# Mutating a minibinder against an insulin-labelled target

The binder covered a long helix of the target, along with a shorter helical stretch and nearby loops, on a surface that mixed hydrophobic patches with charged side chains. The target was listed as Insulin Chain A, Insulin Chain, HORMONE.18A, and the sequence used may be a single domain.

Target sequence: MTREEVHKLAEAYFVRIGDGHENGVHRPDRKQPDMERVDRDLRRMINRENKNGGCIICGDTGYYRPIPSDPIDTLEYKTYRKMEDSRVHDIIIKNHMMDMAFENRRREAGYAAQIRDKREAAGAERVPEGGAEFPAGAQLRQ

Starting binder, 64 residues: NALIDRIIDEFDRFLSELIAEMRRNGQAPGGGDDDDEPFDPARYEGTPLGALLRYFREALRAAQ

Predicted starting complex, target first:
């Protein structure tokens, strides 16, 4: 399919997205390459609406706009949000662990620089970190 | 409706517990972090999450 044909088909899906789970639009079959492209354009349209005051979720019946007074729509909205929030939580945790690792690397680099500076200031030969520059058994005691 | 509210509250509790269990088992509850795929319940068919969703959908239909 051409780029224009993909976009036009995605628009045809998007305009059918209705209010309530009974008016859902099943996703294009993403196992077919052309339909995967259609679903990607469709997701861009959905995300644009959701960032601008809309509320479209994927539920058992495909894409729809949940009705707050409908208990099944409420259940599906809560599920959608909790699962999406779980992704955000996992990203936050990953980023926090990366910050800790980066700070540890900064401290290690600073320690290594301090060791070099003390060796040069003292005119001393290199003192290997964790190894021996001296013969075996000549490491300093802590 | 008091019954419907209780069913949704119970669902919230079970879903929270299931997400915590998925994390303990090394699973990614929100789906993979290697694409921009939104949550889609079809991905969870045949899993405990799919069974939970089916059970509570049926309970809500019966309560309406």
């Amino acid at each position: 399919m051409t780029r224009e044909e993909v976009h036009k088909l995605a628009e045809a899906y998007f305009v059918r997205i209705g209010d309530g789970h009974e008016n859902g639009v099943h996703r294009p079959d993403r196992k077919q390459p052309d339909m995967e492209r259609v679903d990607r354009d469709l997701r861009r349209m959905i995300n644009r609406e959701n960032k601008n005051g809309g509320c479209i979720i994927c539920g058992d019946t495909g894409y729809y706009r949940p009705i707050p007074s409908d208990p099944i729509d409420t259940l599906e909205y809560k599920t959608y949000r909790k699962m999406e929030d779980s992704r955000v939580h996992d990203i936050i945790i990953k980023n926090h662990m990366m910050d800790m690792a980066f700070e540890n690397r900064r401290r290690e680099a600073g320690y290594a620089a301090q060791i070099r500076d003390k060796r040069e200031a003292a005119g001393a030969e290199r003192v290997p970190e964790g190894g021996a520059e001296f013969p075996a058994g000549a490491q300093l005691r802590q | 409706n008091a019954l419907i509210d209780r069913i949704i509250d119970e669902f919230d509790r079970f879903l929270s517990e299931l997400i915590a269990e998925m994390r303990r088992n090394g699973q990614a509850p929100g789906g993979g972090d290697d694409d921009d795929e939104p949550f889609d319940p079809a991905r969870y068919e045949g899993t405990p999450l799919g069974a939970l969703l089916r059970y509570f959908r049926e309970a809500l239909r019966a309560a309406q």

All structures and binding effects here were computed, not measured, and may be mistaken.

The binder's two helices lay along the target's helical face from P71 to D90, and the acidic loop between them reached target R27, R30 and R43. A script chose the mutations, and each step was made on and compared with the incumbent, the best design up to then. Mutated positions are always the binder's.

## Step 1: F39Y

F39Y left the ranking about where it was. Like phenylalanine, the tyrosine rested against target T79, Y80 and M83 and kept a backbone hydrogen bond to target E84. This loop position appeared to accept either aromatic ring, with no evident benefit from the hydroxyl. The starting design remained the incumbent.

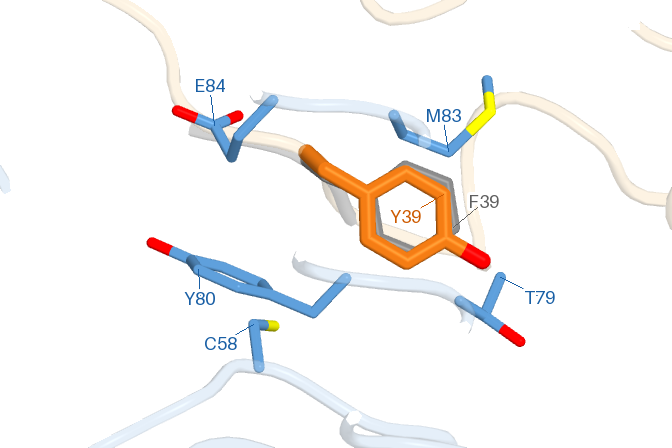
F39Y near target T79, Y80, M83 and E84, with the old side chain gray, the new one orange and target residues blue. The close-ups each come from a single predicted structure, whose polar contacts are dashed; the text goes by what most predictions agree on, which may be fewer bonds.

## Step 2: A28R

A28R was predicted to stabilize the complex. The loop alanine had made no lasting contact, whereas the arginine just reached target D90, and neighboring binder P29 gained a backbone hydrogen bond to target S86. A positive charge near the aspartate may have helped, although so light a contact was a thin explanation. This design became the incumbent.

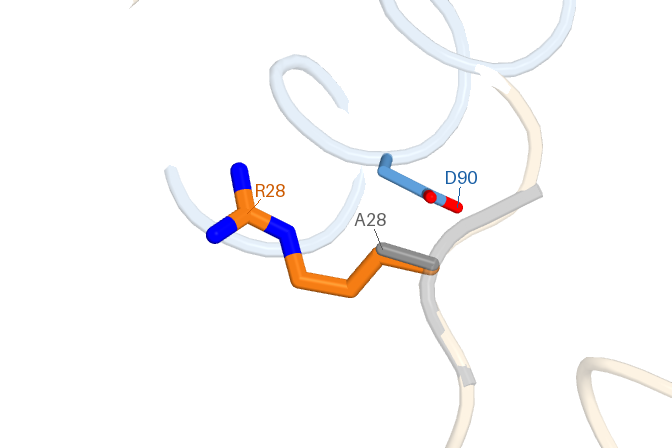
A28R beside target D90.

## Step 3: E37D

With E37D, the design scored level with the incumbent and was not kept. The loop glutamate had formed salt bridges with target R27, R30 and R43. The shorter aspartate lost R43 but held R27 and R30, along with the backbone hydrogen bond to target R87. Keeping an acid among these arginines seemed to matter more than its reach.

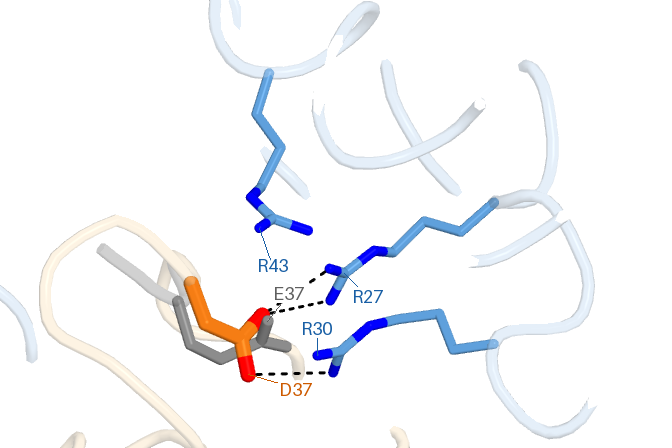
E37D among target R27, R30 and R43.

## Step 4: R23Y+E37D

R23Y+E37D also ranked about the same, and the incumbent stayed. In the first helix, binder R23 had hydrogen-bonded to target S86, leaned on H89 and paired with D90. Tyrosine retained only the hydrogen bond to the S86 backbone, while binder D37 again bridged target R27 and R30. Since E37D alone had been neutral, the arginine at 23 looked replaceable despite its many contacts.

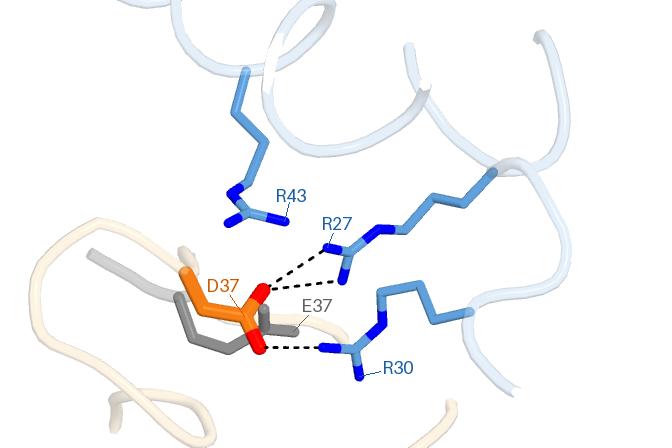
E37D, as made in step 4, with target R27, R30 and R43.

## Step 5: L49A+L60A

L49A+L60A scored below the incumbent. Both leucines belonged to the second helix, where L49 had covered target M83 and L60 had nestled against target P71, I72 and L75. Alanine at 49 lost its contact, and alanine at 60 only grazed P71 and L75. Reduced hydrophobic burial was the likely cost, but it could not be divided between the two mutations.

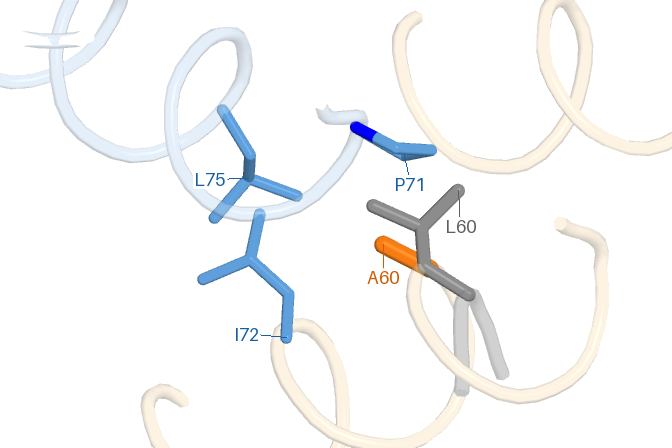
L60A facing target P71, I72 and L75.

## Step 6: P29T

P29T made no appreciable difference to the ranking and was set aside. The loop proline had touched target M83 and hydrogen-bonded through its backbone to target S86. Threonine gave up M83 but lay against S86 and formed a hydrogen bond with it, apparently an even trade.

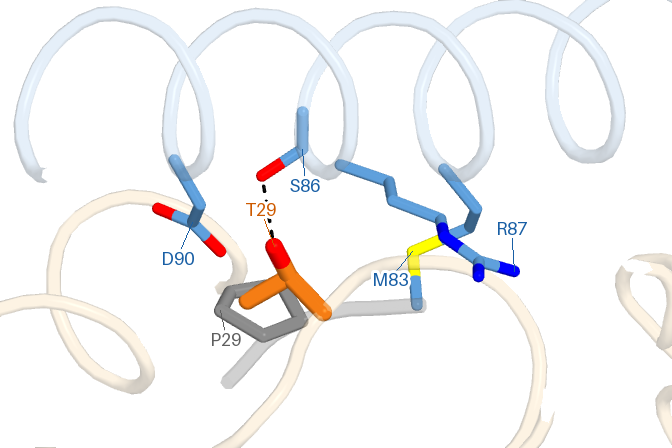
P29T near target M83, S86, R87 and D90.

## Step 7: L15N

By the model, L15N made the design less likely to bind. From the first helix, the leucine had pressed against target T79 and K82, while asparagine reached only K82. The threonine methyl and the lysine's carbon chain offer nonpolar surface, which a shorter, polar amide probably covered less well. A new contact between binder F11 and target T79 did not make up the difference.

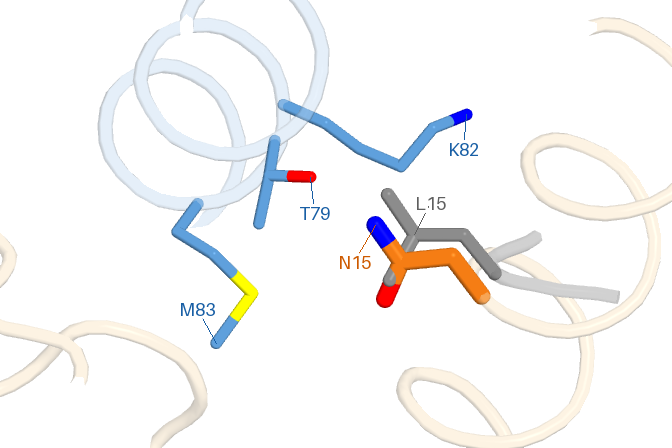
L15N with target T79, K82 and M83.

## Step 8: E37I

E37I was predicted to destabilize the complex severely. Isoleucine touched target R43 and preserved the backbone hydrogen bond to target R87, but the salt bridges at this position were gone. Aspartate had been tolerated without reaching R43, so the comparison pointed to charge pairing with target R27 and R30 as the important feature.

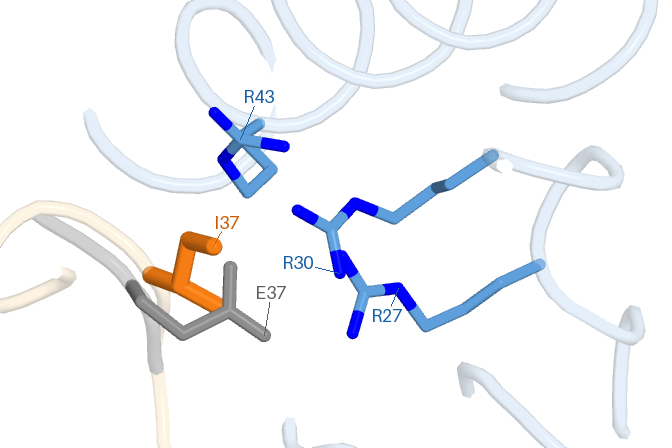
E37I among target R27, R30 and R43.

## Step 9: P41S+L60S

P41S+L60S ranked far worse than the incumbent. The loop proline had sat against target C58 and G59, and serine exchanged that fit for a hydrogen bond to the backbone of target D60. At binder position 60, serine kept target P71 but lost I72 and L75. Either loss of nonpolar contact could have been responsible, and removing the proline may also have loosened the loop.

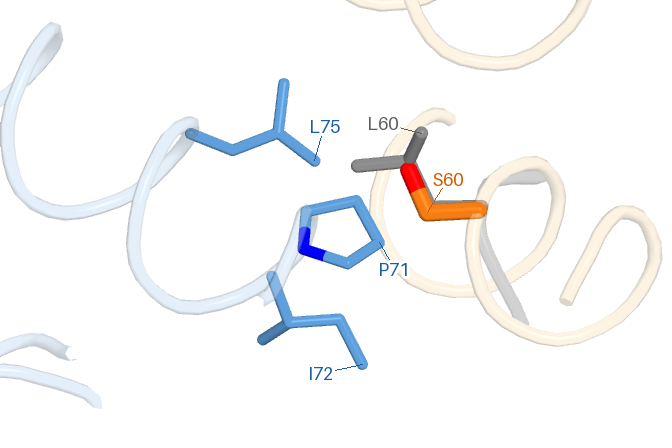
L60S facing target P71, I72 and L75.

## Step 10: E37K+R57I

The E37K+R57I design scored far below the incumbent. Lysine brought a positive charge to the target's arginine cluster, lost the salt bridges and merely brushed target R43 and R87. In the second helix, binder R57 had touched target D60 and paired with E76, whereas isoleucine met target I72 and L75. The charge reversal was a plausible cause given step 8, but the share due to R57I was unknown.

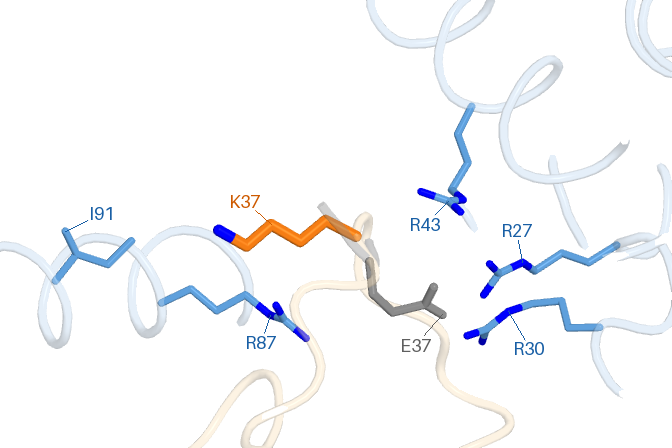
E37K with target R27, R30, R43, R87 and I91.

## Step 11: S16P

S16P ranked alongside the incumbent and did not replace it. The serine's hydrogen bond to target K82 became a simple surface contact, and binder D12 shifted its salt bridge from target K82 to K78. Proline usually strains a helix, so the lack of a penalty deserved caution, but the serine's hydrogen bond did not appear essential.

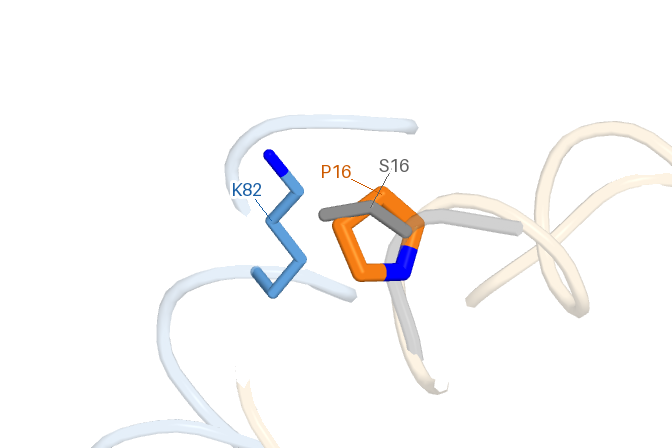
S16P beside target K82.

## Step 12: R28A+G30A

R28A+G30A was predicted to destabilize the complex. Position 28 traded its faint contact with target D90 for a faint one with S86. Binder G30 had skimmed target M83 and R87, and the alanine instead settled against D90. The salt bridges from binder R23 to target D90 and from binder D36 to target R43 also disappeared. Undoing the gain of step 2 probably contributed, leaving the effect of G30A unresolved.

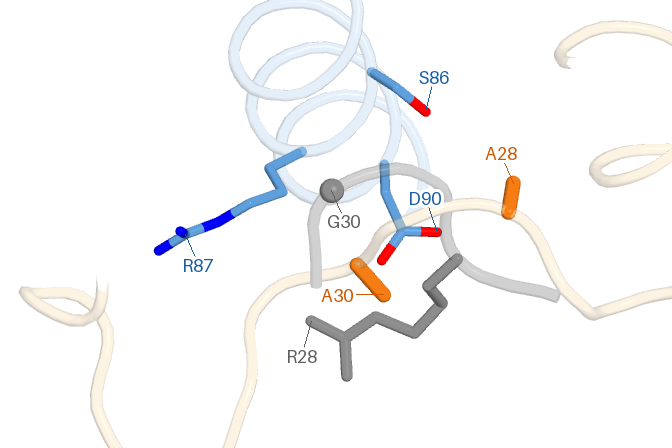
R28A and G30A near target S86, R87 and D90, with the old binder superimposed on the new pose.

## Step 13: R23N+L60Y

With R23N+L60Y, the model found binding far less likely. It could not place the binder reliably, so no new contacts could be read. The original residues had held target S86, H89 and D90 from position 23, and the P71, I72 and L75 patch from position 60. A tyrosine might have crowded that patch, but this remained conjecture.

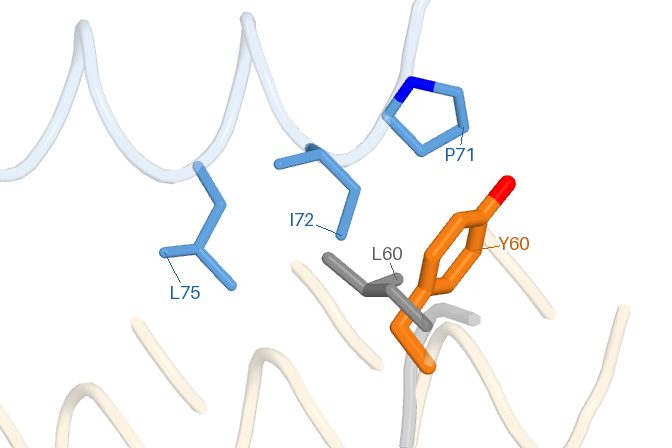
L60Y with target P71, I72 and L75.

## Step 14: P41S+Q64V

P41S+Q64V fell far below the incumbent in score. Serine lost the proline's fit against target C58 and G59, staying only at the fringe of G59 and D60. At the binder's C-terminus, valine scarcely reached target P71, which glutamine had rested on. Both designs carrying P41S had now dropped steeply, which cast suspicion on it without isolating it.

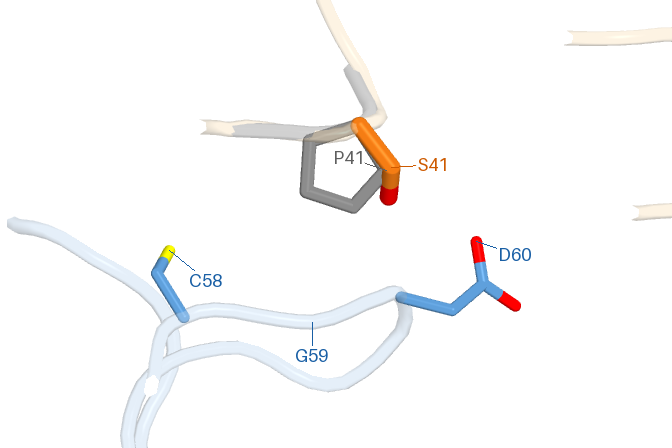
P41S near target C58, G59 and D60.

## Step 15: D36A+Q64L

D36A+Q64L ranked much worse. The loop aspartate had formed a salt bridge with target R43, while alanine made only glancing contact with R43 and R87. Leucine at 64 preserved the contact with target P71. The lost charge pair was the more visible explanation, though a cost from Q64L could not be excluded.

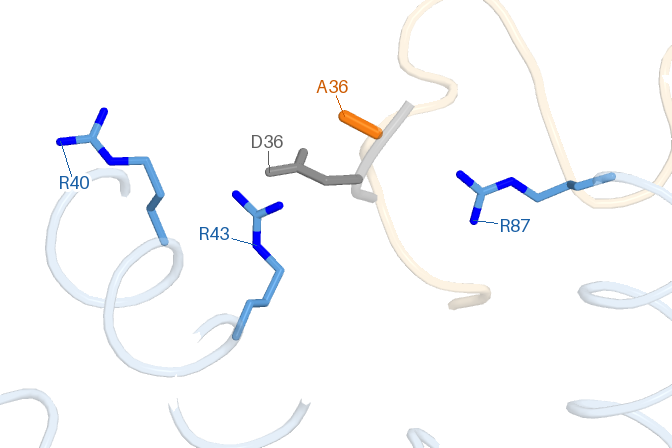
D36A near target R40, R43 and R87.

## Step 16: L15P+R61H

For L15P+R61H, the prediction was a less stable complex. Proline lost the leucine's hold on target T79 and K82, and binder D12 and S16 lost their polar links to K82. In the second helix, histidine at 61 touched target I72 as arginine had. Together with step 7, this suggested that losing L15 was the main problem, perhaps compounded by helix distortion, although neither mutation was tested alone.

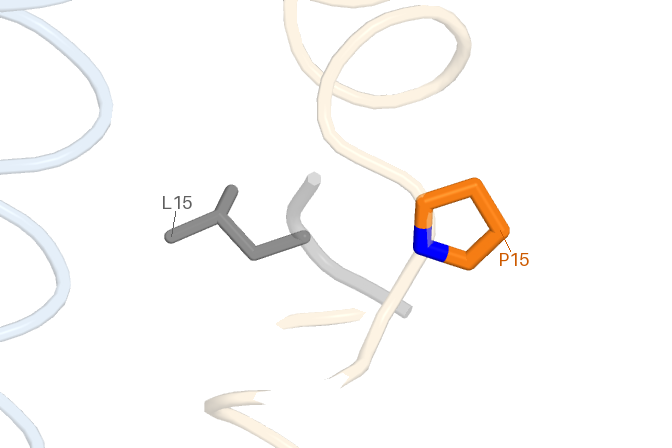
L15P with the old binder superimposed on the new pose and no target residue near enough to draw.

## Step 17: R23H+L60A

R23H+L60A ranked worse than the incumbent. Histidine replaced the arginine's contacts at target S86, H89 and D90 with a hydrogen bond to D90. Alanine at 60 hardly met target P71, I72 and L75. Position 23 had already tolerated tyrosine, so the shrunken side chain at 60 was the likelier cause, though not a proven one.

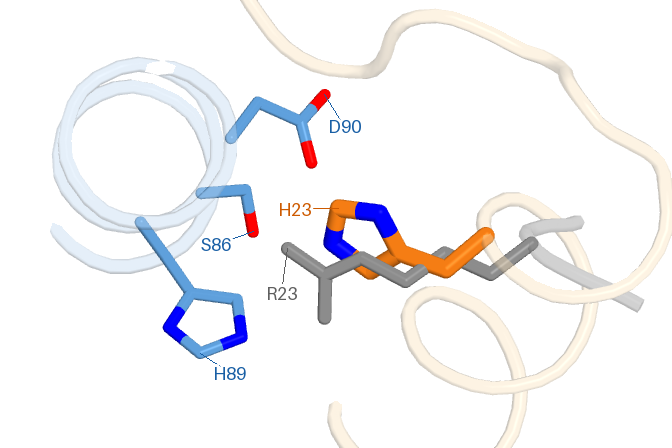
R23H beside target S86, H89 and D90.

## Step 18: D40W

D40W scored below the incumbent. The loop aspartate had paired with target R27 and touched target C58. Tryptophan lay against R27 but kept neither the salt bridge nor the C58 contact, and binder E37 lost its link to target R43. A small acid seemed to suit this basic surface better than a bulky ring.

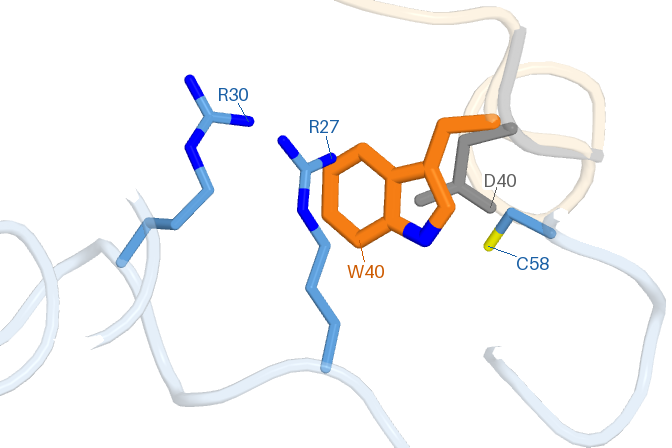
D40W near target R27, R30 and C58.

## Step 19: S16D+A59L

S16D+A59L made the design more likely to bind, by the model, and it became the incumbent. Aspartate turned the serine's hydrogen bond with target K82 into a salt bridge. Position 59, in the second helix, stayed clear of the target as either alanine or leucine. The new charge pair was the apparent gain, but leucine could have helped within the binder, and the two were never separated.

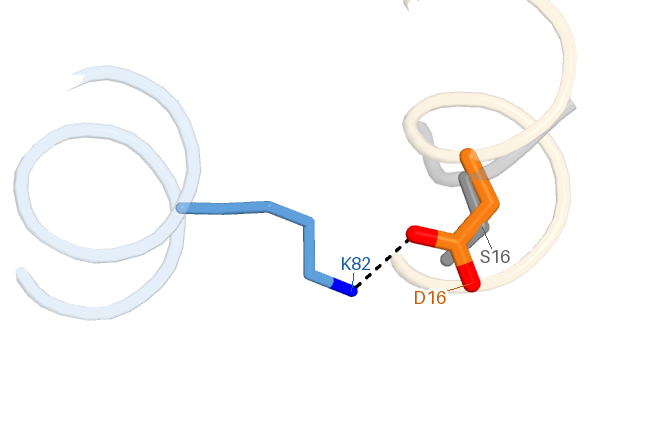
S16D beside target K82.

## The final design

The best design overall carried A28R from step 2 and S16D+A59L from step 19. It ranked better than the start, and its interface was predicted with confidence.

Final binder: NALIDRIIDEFDRFLDELIAEMRRNGQRPGGGDDDDEPFDPARYEGTPLGALLRYFRELLRAAQ

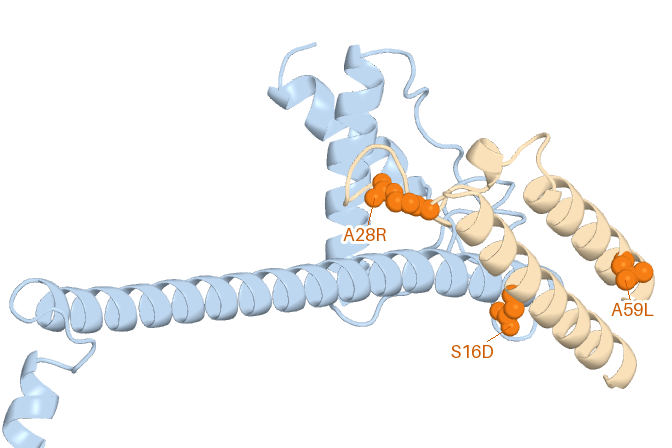
The final complex, with the target pale blue, the binder pale orange and side chains changed from the start shown as orange spheres.

## What the predictions favor on this target

The predictions favored acids in the binder's loop, facing the target's arginines. The clearest case was position 37, where glutamate or aspartate paired with target R27 and R30. Aspartate was also preferred at 40, near target R27, and less certainly at 36, near target R43.

Along the target's helical face, they favored nonpolar cover: leucine at binder position 15 against T79 and K82, with either phenylalanine or tyrosine serving at 39 against T79, Y80 and M83. Paired mutations also supported keeping binder L60 on target P71, I72 and L75, binder P41 on target C58 and G59, and more tentatively binder L49 on target M83. Arginine at 28 near target D90 helped, and aspartate at 16 opposite target K82 may have. Positions 23 and 29 had some latitude.

The changes to avoid, by these predictions, were neutralizing or reversing the loop's acids at 36, 37 and 40, and replacing L15, P41 or L60 with small or polar residues.